The starting design was a 94-residue minibinder that sat with its second helix against a plasmid stabilization system protein from Pirellulales. All structures and binding outcomes here are computer predictions, not measurements.

Target sequence: MSDRPLFIRPEAKQDLGEARAWYDQQQEGLGSEFLAKVYERFEEIEQSPQHYAAGYHGVRAANVDRFPYIVRFAEINSRIEVIAVHHGSRNPSEWRRRAGN

Starting design: MITVEVVVKEFKKFFREAKKIPKGKMIENLRTIKAELLLLEEDSDDTKFLKRLWRDLKKAQGLDDDEYDTELRKLERKFRRLRRRFRRRRRRRQ

On that helix, binder A35, L38 and L39 formed a nonpolar strip facing target I8, K13, L16, L35 and Y39. Binder R31 made salt bridges with target E40 and E43, while binder T32 hydrogen-bonded to the backbone of target S32. Each mutant was built on, and compared with, the best design so far, called the parent.

## Mutant 1: E10R and A35I

E10R with A35I was predicted to weaken binding. Binder E10, in the first helix, had only grazed target S32, and binder A35 had rested on target L35. The mutant could not be placed reliably on the target. Either the charge reversal or isoleucine's branching close to the backbone could have been responsible.

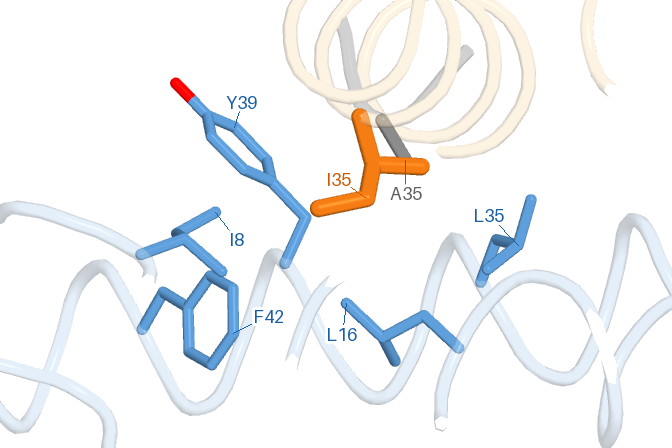
A35I near target I8, L16, L35, Y39 and F42, with the old side chain gray, the new one orange and target residues blue. Only one of the repeated predictions is pictured each time, with dashes for its possible hydrogen bonds; some don't hold up in repeat predictions, and the text doesn't count them.

## Mutant 2: R31E and L38K

The predicted effect of R31E with L38K on binding was detrimental. No dependable binding position emerged. Glutamate in place of binder R31 would face target E40 and E43 with like charge, a plausible source of repulsion. However, the binder also gave up the leucine that had packed against target I8 and Y39.

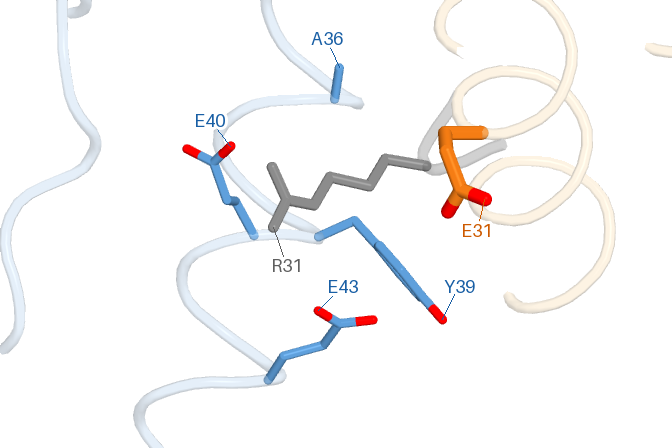
R31E beside target A36, Y39, E40 and E43.

## Mutant 3: L39E

Our model suggested that L39E hindered recognition of the target. Binder L39 had nestled against target K13, L16 and L35, and with glutamate the placement became uncertain. Despite the nearby lysine, this largely nonpolar spot probably could not repay the cost of stripping water from a carboxylate.

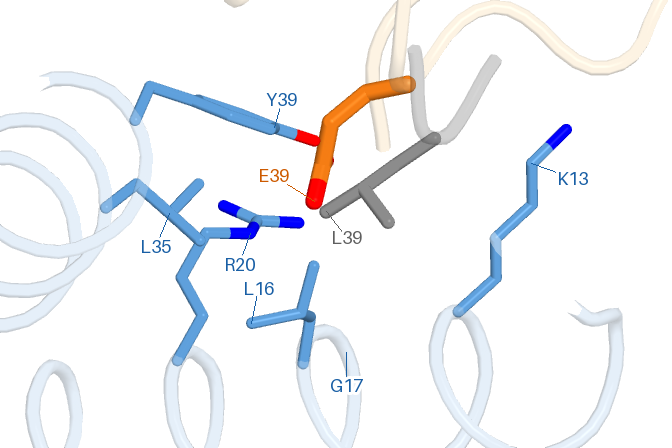
L39E among target K13, L16, G17, R20, L35 and Y39.

## Mutant 4: E10T

E10T left predicted binding essentially unchanged. Threonine made no lasting contact where the binder's glutamate had brushed target S32, so that touch apparently contributed little. The parent was retained.

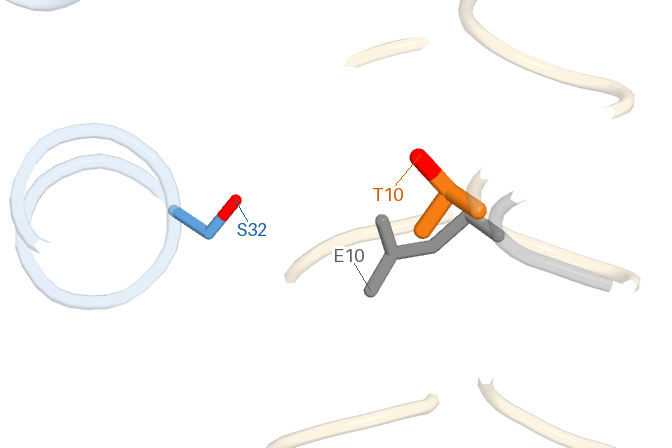
E10T near target S32.

## Mutant 5: E10Q and A35K

The computed effect of E10Q with A35K on binding was unfavorable. The model found no convincing arrangement for the complex. Since binder position 10 had just tolerated threonine, suspicion fell on the lysine, which would bring a charge against nonpolar target L35, although neither mutation was tested alone.

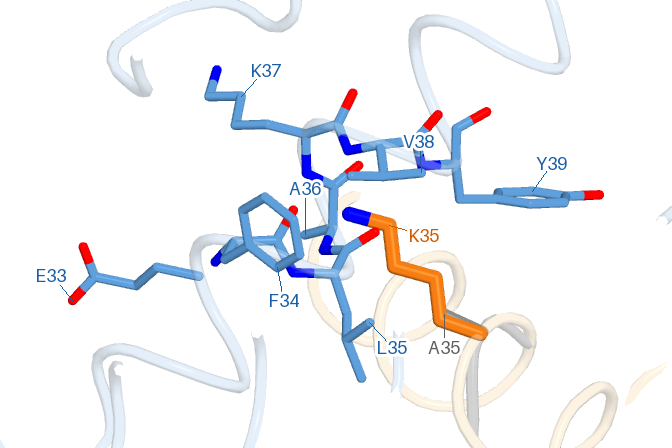
A35K laid onto the parent's pose, with target E33, F34, L35, A36, K37, V38 and Y39.

## Mutant 6: I2E and A35V

Our model suggested that I2E with A35V impaired recognition. Binder I2, in the N-terminal loop, had lain against target R20. Glutamate might have paired with that arginine, yet the mutant had no well-defined placement. Valine, like isoleucine, branches near the backbone and may have fitted poorly beside target L35, but the two mutations could not be separated.

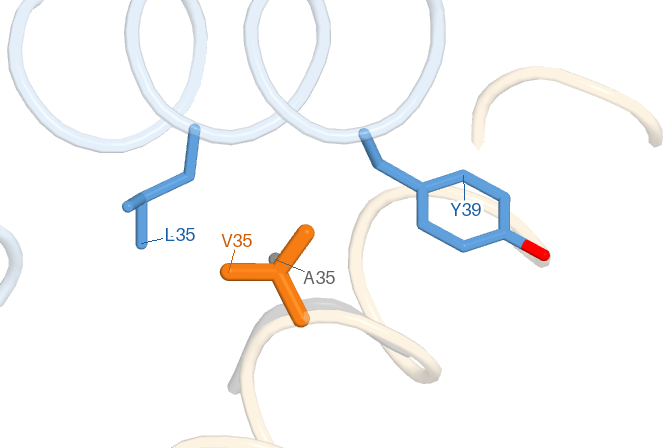
A35V beside target L35 and Y39.

## Mutant 7: T32G and E36W

T32G with E36W weakened predicted binding. Binder T32 had packed on and hydrogen-bonded to target S32, while binder E36 had skimmed target R20 and L35. The mutant's position was unresolved. Glycine removes the hydroxyl and tends to loosen helices, and tryptophan may have been too bulky.

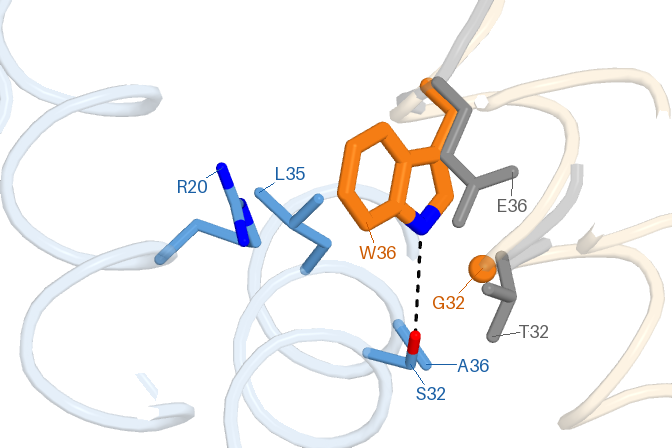
E36W and T32G near target R20, S32, L35 and A36.

## Mutant 8: L38F

The effect of L38F on modelled binding was detrimental. Leucine had fitted against target I8 and Y39, with a backbone hydrogen bond to target K13. Phenylalanine preserved the nonpolar character but gave no trustworthy placement, suggesting that a broad, rigid ring did not suit this space.

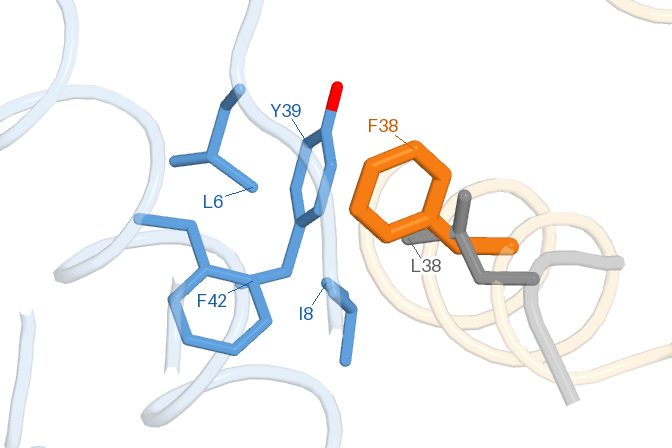
L38F near target L6, I8, Y39 and F42.

## Mutant 9: R31M and L39F

Our model suggested that R31M with L39F hindered recognition. Again the binder failed to settle on the target. Methionine could mimic the stretch of R31 that packed on target A36 and Y39, but not its salt bridges, and phenylalanine may have crowded target K13, L16 and L35.

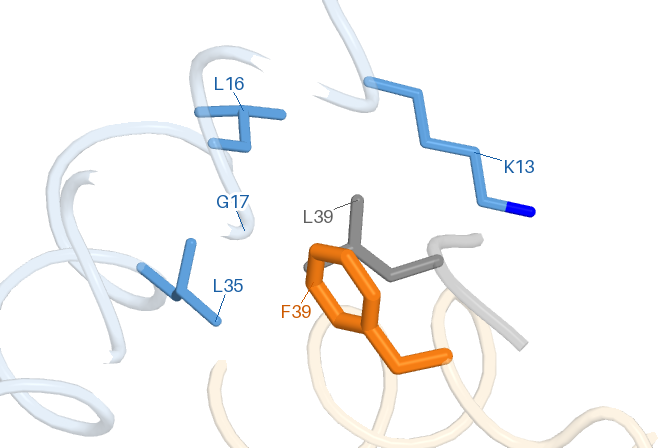
L39F among target K13, L16, G17 and L35.

## Mutant 10: E10H and E36Q

E10H with E36Q was predicted to weaken binding. Both binder glutamates had touched the target only lightly, E10 at S32 and E36 at R20 and L35. Such marginal contacts did not explain why the mutant lacked a reliable placement.

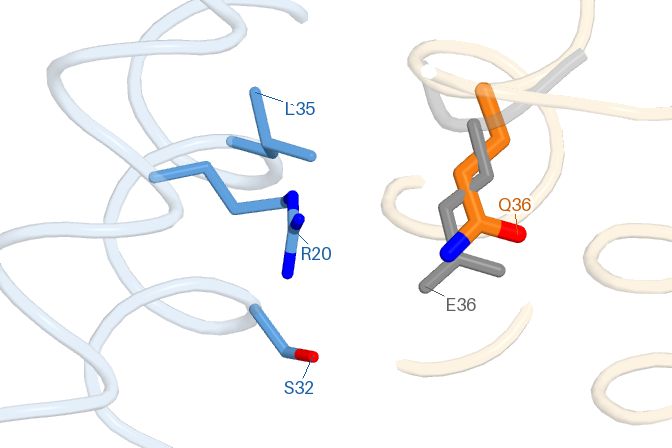
E36Q near target R20, S32 and L35.

## Mutant 11: K34A and A35L

The predicted effect of K34A with A35L on binding was strongly favorable. Binder A34 still touched target Y39, as the lysine had. Where alanine at binder position 35 had reached only target L35, leucine also reached V38, Y39 and F42.

Leucine branches one carbon farther out than valine or isoleucine, which may have let it fill this hydrophobic patch while sitting comfortably in the helix. The contacts pointed to A35L, though K34A could have contributed. This mutant became the parent, and its E10 now hydrogen-bonded to target S32.

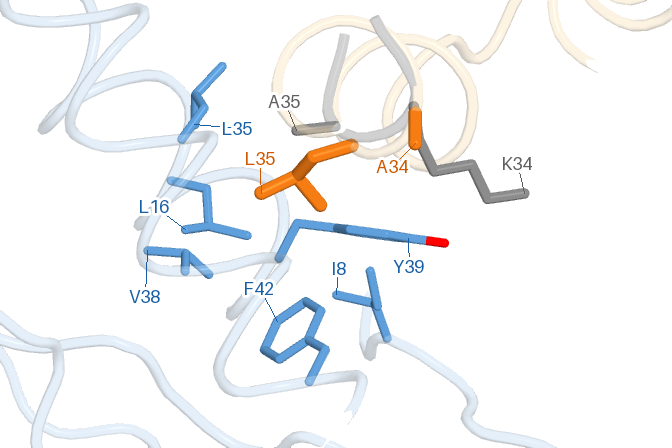
A35L and K34A with target I8, L16, L35, V38, Y39 and F42.

## Mutant 12: M1Y and E10P

Our model suggested that M1Y with E10P severely hindered recognition. Binder M1 had made no persistent target contact. Proline at position 10 could not keep the hydrogen bond to target S32 and, lacking a backbone NH, may have distorted the first helix. No credible complex emerged, and the tyrosine's share was unknown.

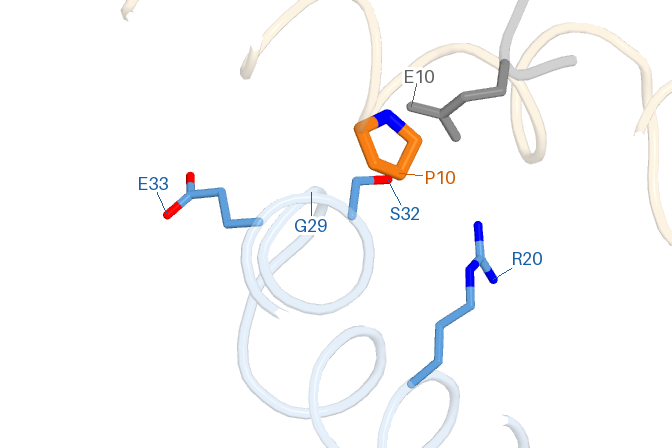
E10P laid onto the parent's pose, near target R20, G29, S32 and E33.

## Mutant 13: K51R

K51R greatly weakened predicted binding. Binder K51, in the third helix, had had no regular partner on the target. Arginine formed salt bridges with target E43 and E46, but with the binder in a different pose. The new charge pairs evidently did not make up for leaving the parent's arrangement.

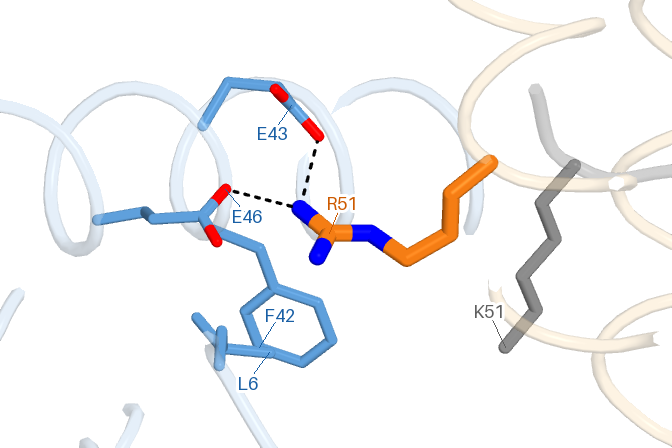
K51R with the parent laid onto the new pose, near target L6, F42, E43 and E46.

## Mutant 14: L35R and L38I

The computed effect of L35R with L38I on binding was highly detrimental. The binder could no longer be positioned with confidence. Arginine would push a charge into the patch formed by target L35, V38, Y39 and F42, the likelier problem, though isoleucine may also have disturbed packing on target I8 and Y39.

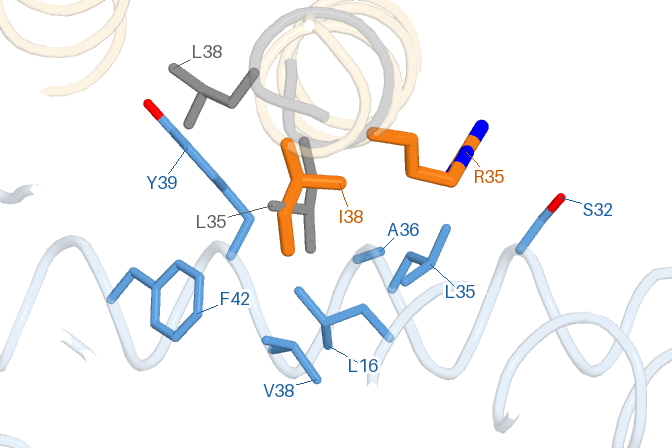
L38I and L35R with target L16, S32, L35, A36, V38, Y39 and F42.

## Mutant 15: L38R

Our model suggested that L38R enhanced recognition. Leucine had packed on target I8 and Y39. Arginine gave up Y39 but kept I8, hydrogen-bonded to the backbone of target L6, and made a backbone hydrogen bond to target K13. Binder L35 also gained contact with target L16.

Arginine probably suited this site because its flexible stem could pack while its tip reached the target's loop. Lysine had been tried only alongside R31E, so it offered no fair comparison. This mutant became the parent.

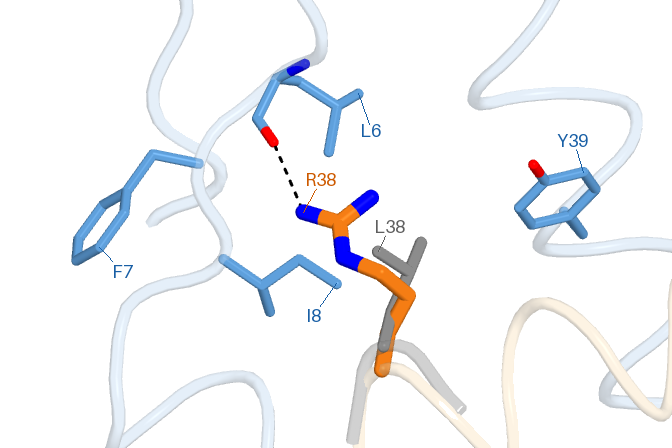
L38R beside target L6, F7, I8 and Y39.

## Mutant 16: Y68F

Y68F was predicted to weaken binding sharply. Neither residue at this position, in the binder's fourth helix, made stable target contact. Yet binder R31 lost its packing on target A36, and binder L35 lost target L16. Removing the hydroxyl may have shifted the binder's helices, but the contacts did not establish a cause.

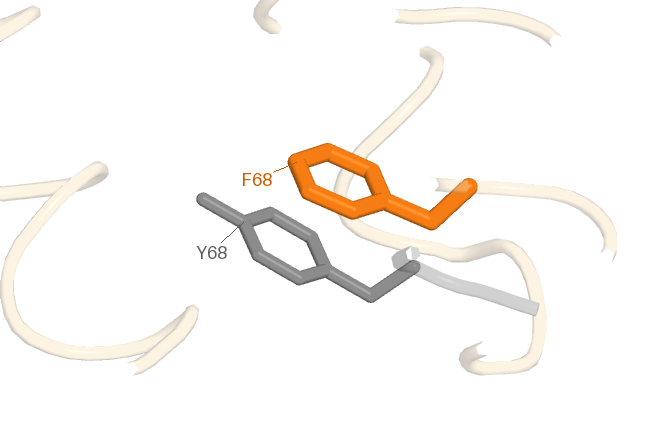
Y68F, with no target residue close enough to draw.

## The final design

The best design was mutant 15, carrying K34A, A35L and L38R. Its interface was modelled with confidence, and its predicted binding was far better than the starting design's.

Final sequence: MITVEVVVKEFKKFFREAKKIPKGKMIENLRTIALELRLLEEDSDDTKFLKRLWRDLKKAQGLDDDEYDTELRKLERKFRRLRRRFRRRRRRRQ

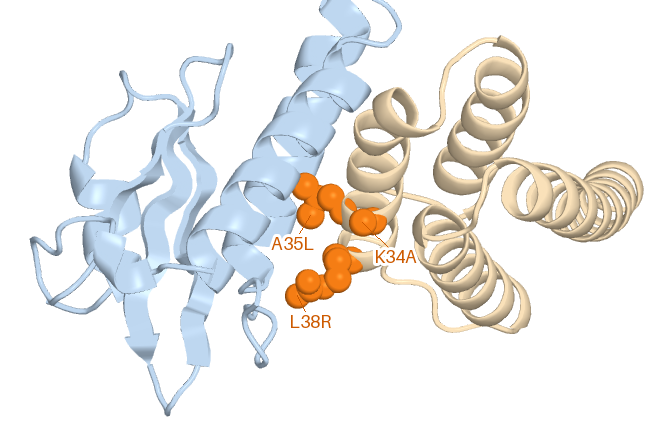
The whole final complex, with the target pale blue, the binder pale orange and side chains that differ from the start as orange spheres.

The predictions favored a helix with a nonpolar center and polar groups at its edges. At the center, they favored leucine at binder position 35, against target L16, L35, V38, Y39 and F42, with alanine beside it at 34, and leucine at 39, against target K13 and L16. At the edges, they favored arginine at binder 38, reaching the target's L6 backbone, and retained R31 for target E40 and E43 and T32 for target S32. The evidence for R31 and T32 came only from their contacts and from double mutants.

The predictions argued against charge at binder 35 or 39, valine or isoleucine at 35, phenylalanine at 38 or 39, and proline in the first helix, although only L39E and L38F isolated such effects. They also favored keeping binder K51 and Y68, where even conservative mutations outside the interface were costly.